The starting design is an antibody Fv set against a ribbon-helix-helix domain-containing protein from Hyphomicrobiales.

Target: MNAPGRLRKHSVSIRGHATSYTLEDPFFELIEEIADTREMSVASLIAEIDSRRDRSINLSSALRLHVLDWLKSRLPQG

Starting design: VH: QVQLVQSGAEVKKPGSSVKVSCKASGYTFSRKVISWVRQAPGQGLEWMGRIYPKSGETNYAQKFQGRVTITADKSTSTAYMELSSLRSEDTAVYYCARENAVLRFTWFLLYWGQGTTVTVSS VL: QSVLTQPPSASGTPGQRVTISCSGSSSNIGRYKVNWYQQLPGTAPKLLIYDNKNRRRGVPDRFSGSKSGTSASLAISGLQSEDEADYYCAAYDNSLDAWVFGGGIKLTVL

Co-folded model of the target and the binder:
């Protein structure tokens, strides 16, 4: 994959409040993959991550860290 | 809603070929892998192979290498499985199923088609 | 013979706990995550458990999966008549470069 490091701005409504975040396309695609796996909307997944995040970490960072943790949990054990 | 709809039942003679279709909807077809799994009467599940429609890359189970061809048509969101040189033991229900995973070793079959019965008899 | 070994059948009575086993090797279960599929009579299989222990959305918490070494187990507590089905374990196999399934186990609810 070419390195599409461009941040894209996204908006989501969380409990009636518009919230924005930025993610590179590969990270957003993995957020979509997680939501697909859990059979939930991307908005619902983001709301869940937002509700659980360490408040010292902004939403964009929390999403990237969530993707990292998800990938690590999927690695084979050997 | 993700849906996989397969072509209808087929009756084939030994030595012929069959091509089963699997039309996908409810997601971006090119971005998810389709696997094919078969089940002979009274038997278990047997993975046949897979295709990533974006690239056209395929992987086949060793047992079917040389007899199976899996293709995808992105314009119609349809995957195809063709099995050649049919034998009576190829009588089975053939399923398409969509994988969920980015990592190749962690995939599982999240959504399944309804199955296509292929009967091979003389 | 299946690459993953399951007993051909199991049975239980409503309300009881039953455990369904799946035996593999270091080339599959010993290295990779195990998934479980339920197949009701006359229907396509459906995913039940993924990545050893994660329930698919809508799967009751009385279903649980676990893995130890080269073996995996599916436990069903509070057994119900609708749990009567065939159950398949599945994993990737490194030596075959392929998905492999267990032979399936027919669960009867008496």
């Amino acid at each position: 994959m070419n390195a599409p490091g461009r941040l894209r701005k996204h908006s989501v409504s969380i409990r009636g409040h518009a919230t924005s975040y930025t993610l590179e396309d590969p990270f957003f695609e993995l957020i979509e993959e997680i939501a697909d796996t859990r059979e939930m909307s991307v908005a619902s997944l983001i709301a869940e991550i937002d509700s659980r995040r360490d408040r010292s970490i902004n939403l964009s960072s929390a999403l990237r860290l969530h993707v990292l943790d998800w990938l690590k949990s999927r690695l084979p054990q050997g | 809603q993700v849906q996989l709809v397969q072509s209808g039942a087929e009756v084939k003679k030994p030595g012929s070929s069959v091509k089963v279709s699997c039309k996908a909807s409810g997601y971006t077809f090119s971005r998810k892998v389709i696997s094919w799994v078969r089940q002979a009467p009274g038997q278990g599940l047997e993975w046949m192979g897979r295709i990533y429609p974006k690239s056209g890359e395929t992987n086949y189970a060793q047992k079917f290498q040389g007899r199976v061809t899996i293709t995808a048509d992105k314009s119609t969101s349809t995957a195809y499985m063709e099995l050649s040189s049919l034998r009576s033991e190829d009588t089975a229900v053939y399923y398409c199923a969509r994988e969920n995973a980015v990592l190749r070793f962690t995939w599982f079959l999240l959504y399944w088609g309804q199955g296509t019965t292929v009967t091979v008899s003389s | 013979q299946s690459v993953l070994t399951q007993p051909p059948s199991a049975s239980g009575t409503p309300g009881q706990r039953v455990t369904i086993s799946c035996s593999g090797s270091s080339s599959n279960i010993g290295r990779y995550k195990v998934n479980w599929y339920q197949q009701l009579p006359g229907t396509a299989p459906k995913l039940l458990i993924y990545d050893n222990k994660n329930r698919r959305r809508g799967v009751p918490d009385r279903f649980s999966g676990s893995k130890s070494g080269t073996s995996a187990s599916l436990a069903i507590s509070g057994l119900q008549s609708e749990d009567e089905a065939d159950y398949y374990c599945a994993a990737y196999d490194n030596s075959l470069d392929a998905w492999v399934f267990g032979g399936g186990i027919k669960l009867t609810v008496l």

Numbering runs sequentially along each chain; binder residues are marked heavy or light, and unmarked residues are the target's. Basic heavy-chain residues meet Glu32 and Asp36 on an acidic helix, while the light chain reaches Thr37, Glu39 and the stretch around Arg74. Every structure and outcome here is a computed prediction, untested by experiment.

Heavy Arg31 forms a salt bridge with Glu32, and heavy Phe108 rests on Thr37. Does heavy Arg31→Lys + heavy Phe108→Leu improve complementarity?

Result: Yes, predicted binding improves, and this design becomes the parent sequence. Heavy Lys31 holds no steady contact and heavy Leu108 only grazes Thr37 and Arg74, so the contacts don't explain the gain.

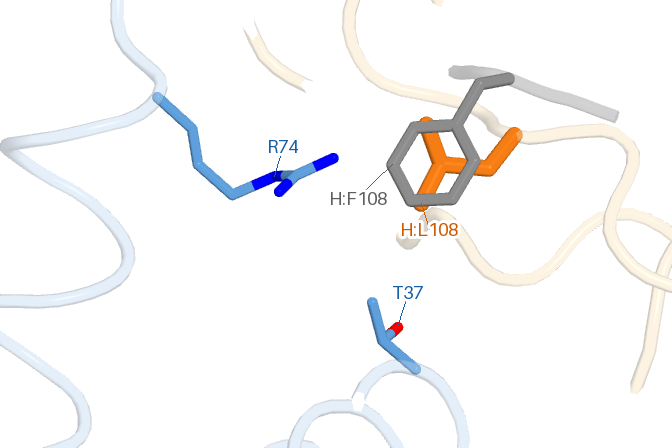
Heavy Phe108→Leu beside Thr37 and Arg74, with the old side chain gray, the new orange and the target blue. Only one of the repeated predictions is pictured each time, with dashes for its possible hydrogen bonds; the text counts only contacts that most of the models share.

Heavy Leu110 now lies against Glu39, while light Lys33 touches Arg74 and hydrogen-bonds to the Ser73 backbone. Is binding lost with heavy Leu110→Met + light Lys33→Leu?

Result: No, a gain is predicted, and both edits join the parent sequence. Heavy Met110 spans Thr37 and Glu39, and light Leu33 stays against Arg74. Either methionine's reach or the removal of a positive charge beside Arg74 may be responsible.

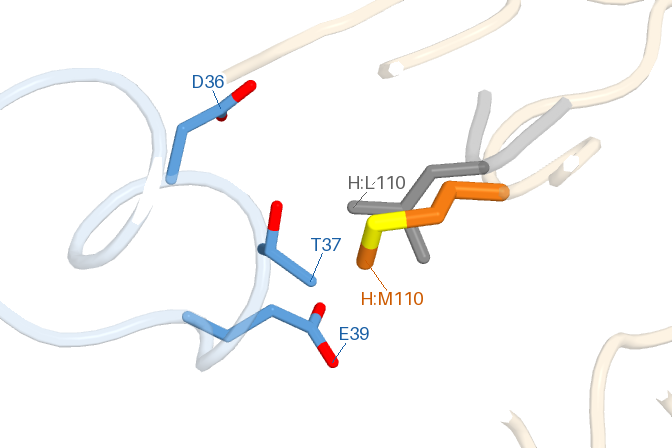
Heavy Leu110→Met with Asp36, Thr37 and Glu39.

Salt bridges join heavy Arg98 to Asp36 and light Asp51 to Arg74. Does heavy Arg98→Tyr + light Asp51→Gln strengthen binding?

Result: No, modelled binding gets far weaker. Heavy Tyr98 hydrogen-bonds to Asp36, and light Gln51 merely brushes Trp70 and Arg74. The lost charge pairs probably outweigh hydrogen bonds gained here and elsewhere.

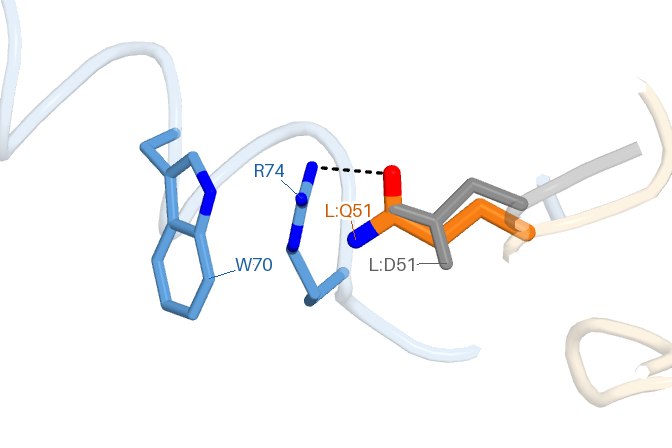
Light Asp51→Gln with Trp70 and Arg74.

In CDR-H3, heavy Asn100 hydrogen-bonds to Thr37 and heavy Ala101 skims Glu33. Does heavy Asn100→Gln + heavy Ala101→Leu help or hurt?

Result: Neither, by prediction, so the parent sequence stands. The longer amide bonds to Asp36 instead, apparently an even trade, and the leucine still hardly reaches Glu33.

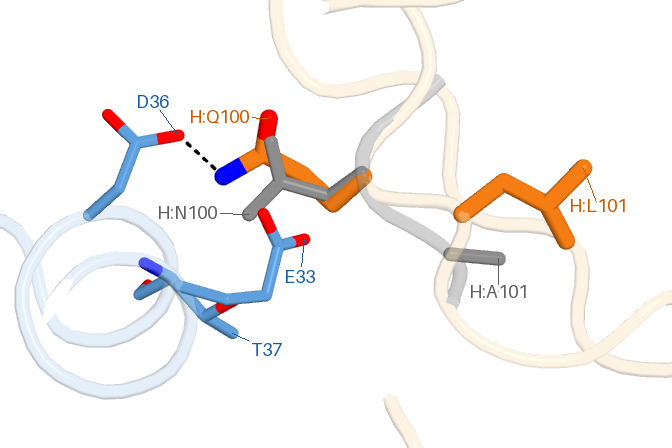
Heavy Asn100→Gln + heavy Ala101→Leu with Glu33, Asp36 and Thr37.

Heavy Ala101 sits at the edge of Glu33, and heavy Met110 covers Thr37 and Glu39. How would you describe the impact of heavy Ala101→Arg + heavy Met110→Lys?

Result: Negative, as computed. Heavy Lys110 gains a salt bridge to Asp36 but leaves Thr37, and heavy Arg101 scarcely meets Glu33. Even beside an acidic helix, added charge may not repay lost packing.

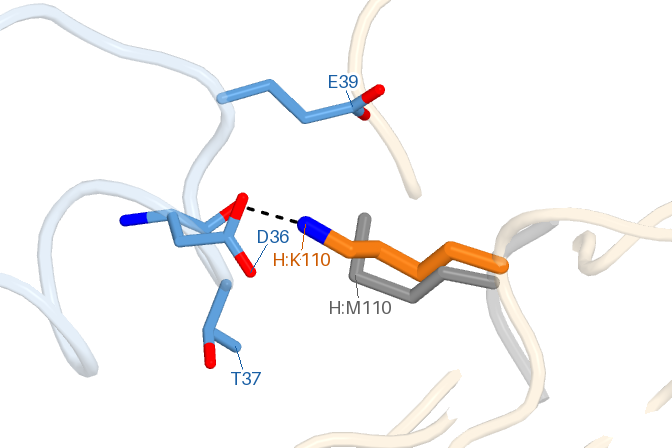
Heavy Met110→Lys with Asp36, Thr37 and Glu39.

Light Arg31 bonds backbone to backbone with Gln77, and light Tyr50, in the framework, leans on Thr37. Does light Arg31→Ser + light Tyr50→Asp improve the fit?

Result: No, predicted binding worsens. Serine keeps the backbone bond, but light Asp50 makes no lasting contact, and light Arg56 stops lying against Glu39. Trading a ring for a carboxylate near an acidic surface is the likelier cost.

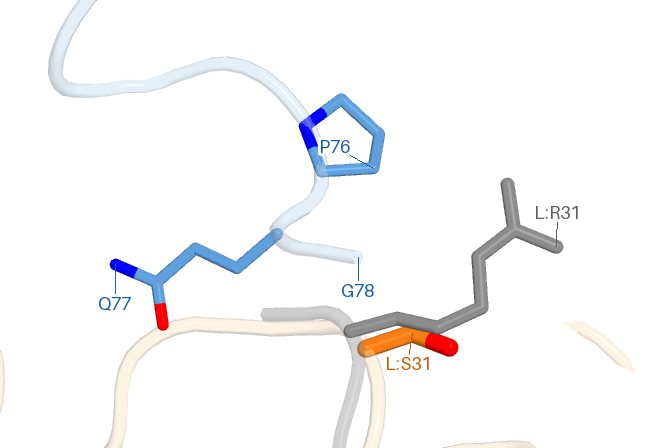
Light Arg31→Ser with Pro76, Gln77 and Gly78.

Heavy Met110 lies across Thr37 and Glu39, and light Leu33 against Arg74. Is binding lost with heavy Met110→Tyr + light Leu33→Phe?

Result: Yes, computed binding declines. Both rings keep those partners, the tyrosine adding a hydrogen bond to the Thr37 backbone and the phenylalanine reaching Ser73. The contacts leave this loss unexplained.

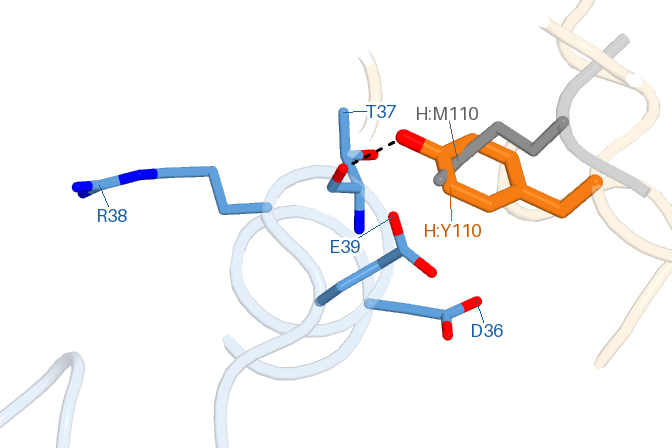
Heavy Met110→Tyr with Asp36, Thr37, Arg38 and Glu39.

Light Tyr32 rests on Pro76, and heavy Met110 on Thr37 and Glu39. Does heavy Met110→Thr + light Tyr32→Ile strengthen binding?

Result: No, binding is expected to weaken. Isoleucine retains Pro76, but heavy Thr110 falls out of contact, probably because it is too short.

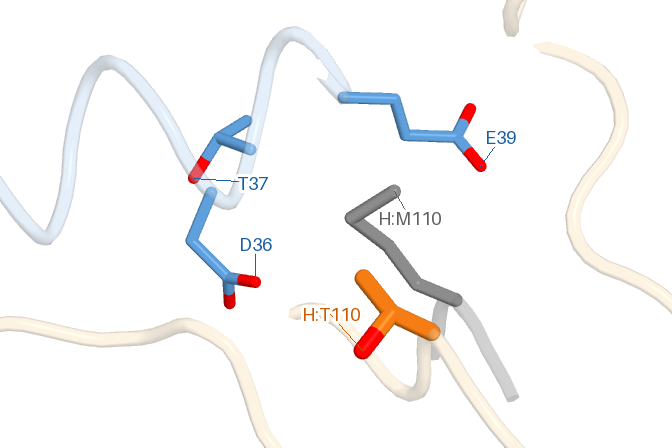
Heavy Met110→Thr with Asp36, Thr37 and Glu39.

Light Tyr50 touches Thr37, and its neighbour light Asp51 pairs with Arg74. Does light Tyr50→Ser + light Asp51→Gln help or hurt?

Result: It hurts predicted binding. Serine loses Thr37, while glutamine hydrogen-bonds to Ser73 and Arg74. Those bonds seem a poor exchange for a ring and a salt bridge together.

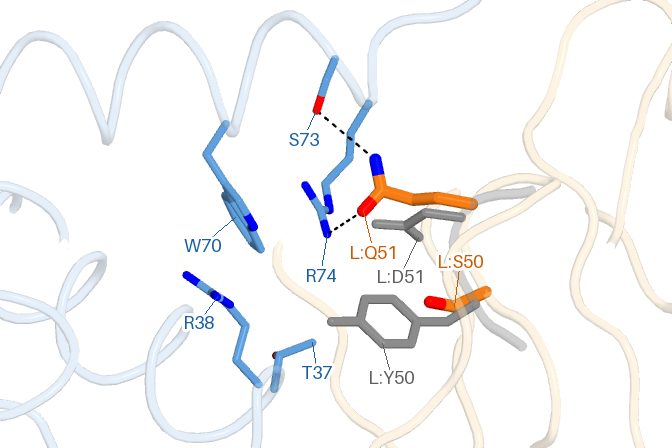
Light Tyr50→Ser + light Asp51→Gln with Thr37, Arg38, Trp70, Ser73 and Arg74.

Heavy Leu108 grazes Thr37, and light Tyr32 sits against Pro76. What impact would you expect from heavy Leu108→Gly + light Tyr32→Trp?

Result: Strongly negative, by prediction. Light Trp32 keeps Pro76, and the glycine has no stable contact. Heavy Phe105 leaves Pro76 as heavy Trp107 settles onto Thr37 and Arg74, suggesting that glycine's flexibility or the larger ring rearranges CDR-H3.

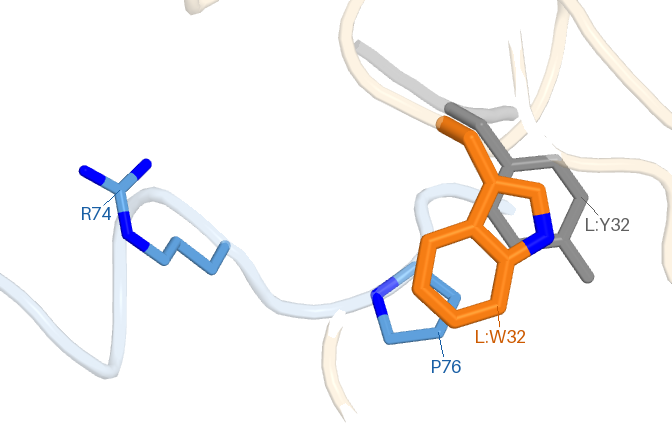
Light Tyr32→Trp with Arg74 and Pro76.

Heavy Asn100 bonds to Thr37, and heavy Val102 nestles against Leu30 and Glu33. Does heavy Asn100→Glu + heavy Val102→Phe improve complementarity?

Result: No, modelled binding worsens. Phenylalanine keeps valine's partners, but heavy Glu100 lands near Asp36, whose salt bridge with heavy Arg98 disappears. Repulsion between the acids is a plausible cause.

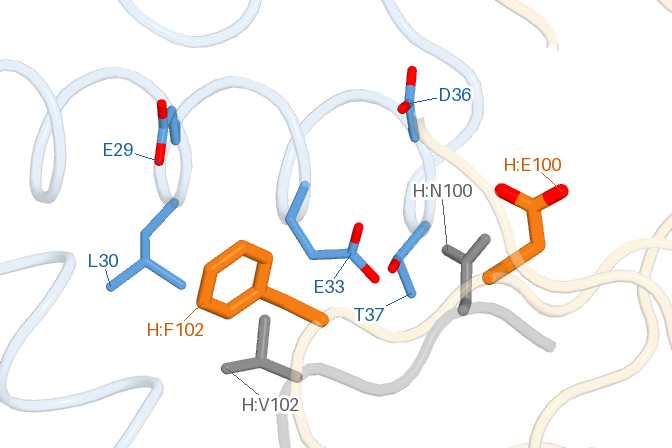
Heavy Asn100→Glu + heavy Val102→Phe with Glu29, Leu30, Glu33, Asp36 and Thr37.

Heavy Ala101 hardly reaches Glu33, and heavy Arg104 has no regular partner on the target. Is binding lost with heavy Ala101→Asp + heavy Arg104→Lys?

Result: No, predicted binding is about preserved, and the parent sequence stays. Neither replacement engages the target any further, which may be why even an acid is tolerated.

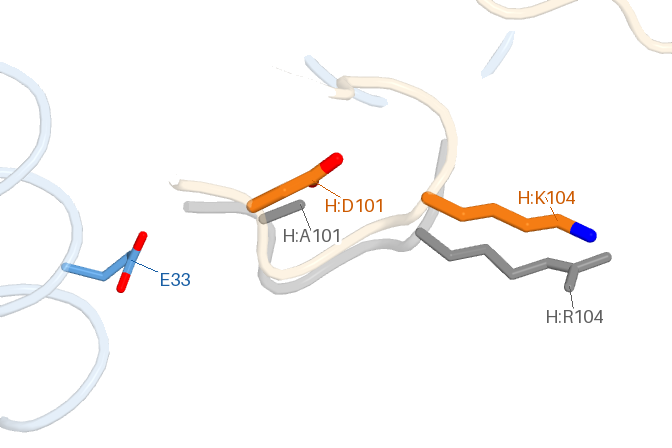
Heavy Ala101→Asp + heavy Arg104→Lys with Glu33.

Light Gly30 skims Gln77, while light Arg57 lies along Glu39 and hydrogen-bonds to its backbone. Does light Gly30→Leu + light Arg57→Ser strengthen binding?

Result: No, computed binding stays about the same, and neither edit is kept. The leucine only brushes Gln77 and Gly78. The serine touches Glu39 without the hydrogen bond, which therefore looks dispensable.

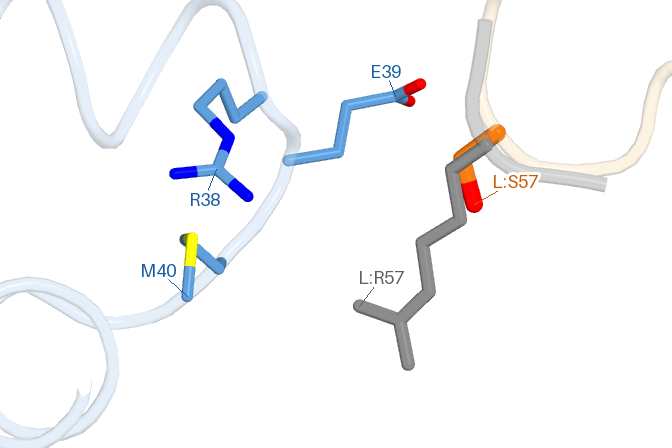
Light Arg57→Ser with Arg38, Glu39 and Met40.

Heavy Asn100 hydrogen-bonds to Thr37, and heavy Thr106 leans on Arg74. Does heavy Asn100→Pro + heavy Thr106→Arg help or hurt?

Result: It helps predicted binding, and both edits enter the parent sequence. Heavy Pro100 rests on Glu33. Heavy Arg106 forms a salt bridge with Glu33, hydrogen-bonds to Thr37 and lies against Trp70, which heavy Leu103 now touches too. These gains, perhaps with proline stiffening the loop, appear to outweigh the new positive charge near Arg74.

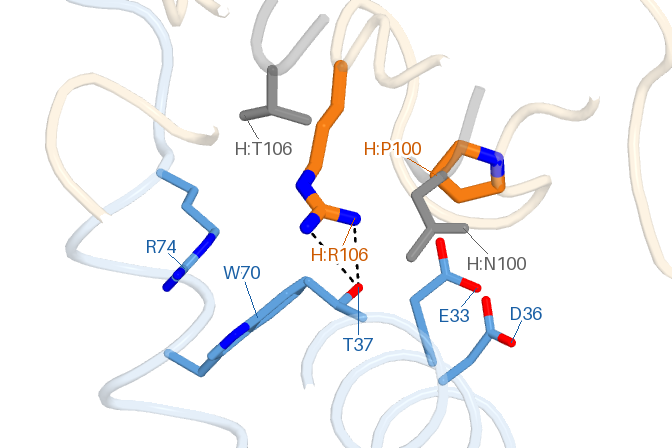
Heavy Asn100→Pro + heavy Thr106→Arg with Glu33, Asp36, Thr37, Trp70 and Arg74.

Heavy Leu103 fits against Trp70, Leu71 and Arg74, while heavy Leu108 grazes Thr37. How would you describe the impact of heavy Leu103→Ile + heavy Leu108→Ile?

Result: Negative, as modelled. Heavy Ile108 still grazes Thr37, but heavy Ile103 keeps only Trp70, and heavy Val102 loses Leu30 and Glu33. Branching nearer the backbone may spoil the loop's fit on this hydrophobic patch.

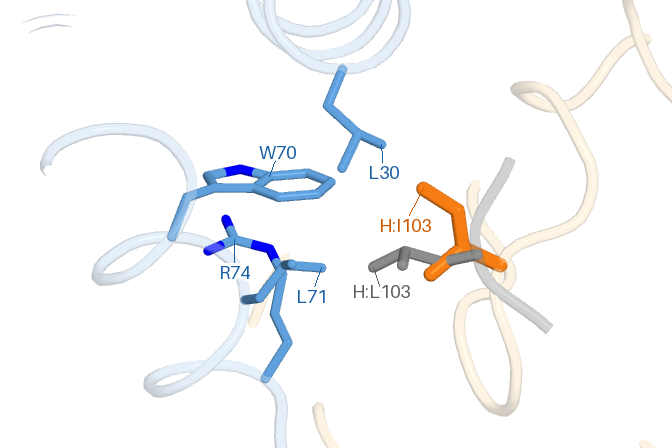
Heavy Leu103→Ile with Leu30, Trp70, Leu71 and Arg74.

Heavy Leu108 just reaches Thr37, and heavy Met110 spans Thr37 and Glu39. Does heavy Leu108→Gln + heavy Met110→Lys improve complementarity?

Result: No, predicted binding worsens sharply. The glutamine remains marginal, the lysine again trades Thr37 for a salt bridge to Asp36, and heavy Arg106 loses its pairing with Glu33. Making both positions polar may unsettle the loop.

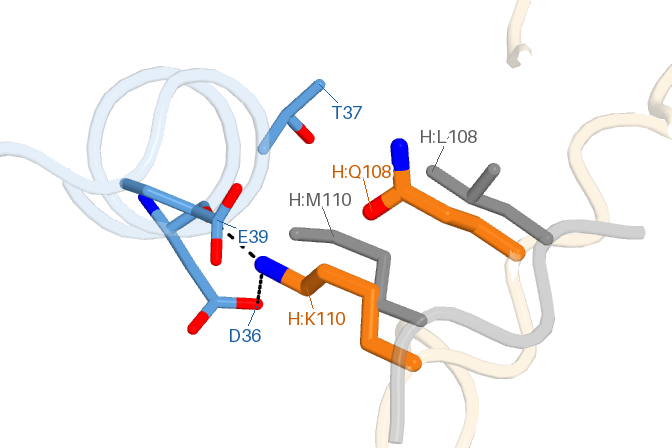
Heavy Leu108→Gln + heavy Met110→Lys with Asp36, Thr37 and Glu39.

In this parent sequence, heavy Lys31 forms a salt bridge with Glu32, as light Asp51 does with Arg74. Is binding lost with heavy Lys31→Tyr + light Asp51→Tyr?

Result: Yes, computed binding declines steeply. Heavy Tyr31 finds no steady partner, light Tyr51 lies uncharged against Trp70 and Arg74, and heavy Lys32 and heavy Val102 lose their hold on Glu33. Aromatic packing apparently cannot replace the charge pairs.

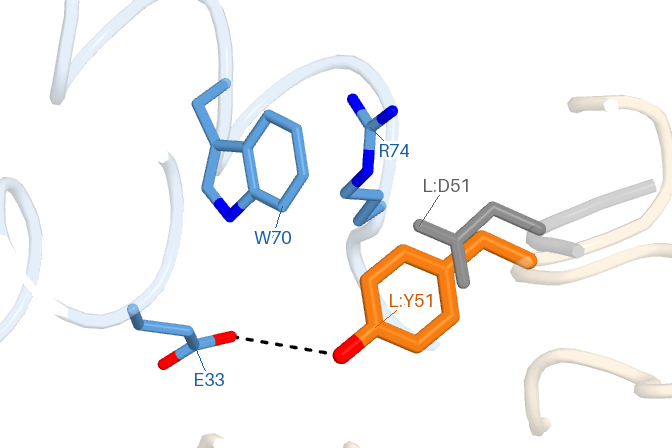
Light Asp51→Tyr with Glu33, Trp70 and Arg74.

The best design carries heavy Arg31→Lys + heavy Asn100→Pro + heavy Thr106→Arg + heavy Phe108→Leu + heavy Leu110→Met + light Lys33→Leu. It is predicted to bind far better than the start, with moderate confidence in the modelled interface.

Final design: VH: QVQLVQSGAEVKKPGSSVKVSCKASGYTFSKKVISWVRQAPGQGLEWMGRIYPKSGETNYAQKFQGRVTITADKSTSTAYMELSSLRSEDTAVYYCAREPAVLRFRWLLMYWGQGTTVTVSS VL: QSVLTQPPSASGTPGQRVTISCSGSSSNIGRYLVNWYQQLPGTAPKLLIYDNKNRRRGVPDRFSGSKSGTSASLAISGLQSEDEADYYCAAYDNSLDAWVFGGGIKLTVL

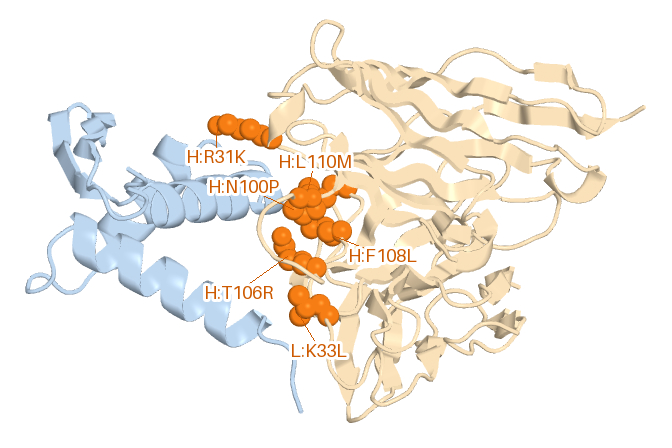
The final complex, with the target pale blue, the binder pale orange and the changed side chains as orange spheres.

So what does this target want? The predictions favor matched charges: basic side chains at heavy 31, 32, 98 and 106 facing Glu32, Glu33 and Asp36, light Arg56 facing Glu39, and light Asp51 facing Arg74. Around these they favor hydrophobic packing, with heavy Pro100 on Glu33, heavy Val102 and heavy Leu103 on the Leu30, Trp70 and Leu71 patch, heavy Met110 and light Tyr50 on Thr37, and light Leu33 on Arg74. Heavy 101 and 104 and light 30 and 57 look tolerant.

They disfavor neutralizing light Asp51, shrinking light Tyr50, replacing heavy Met110 with lysine, threonine or tyrosine, an acid at heavy 100, isoleucine at heavy 103, and glycine or glutamine at heavy 108. Because the edits come in pairs, each single-position preference remains an inference.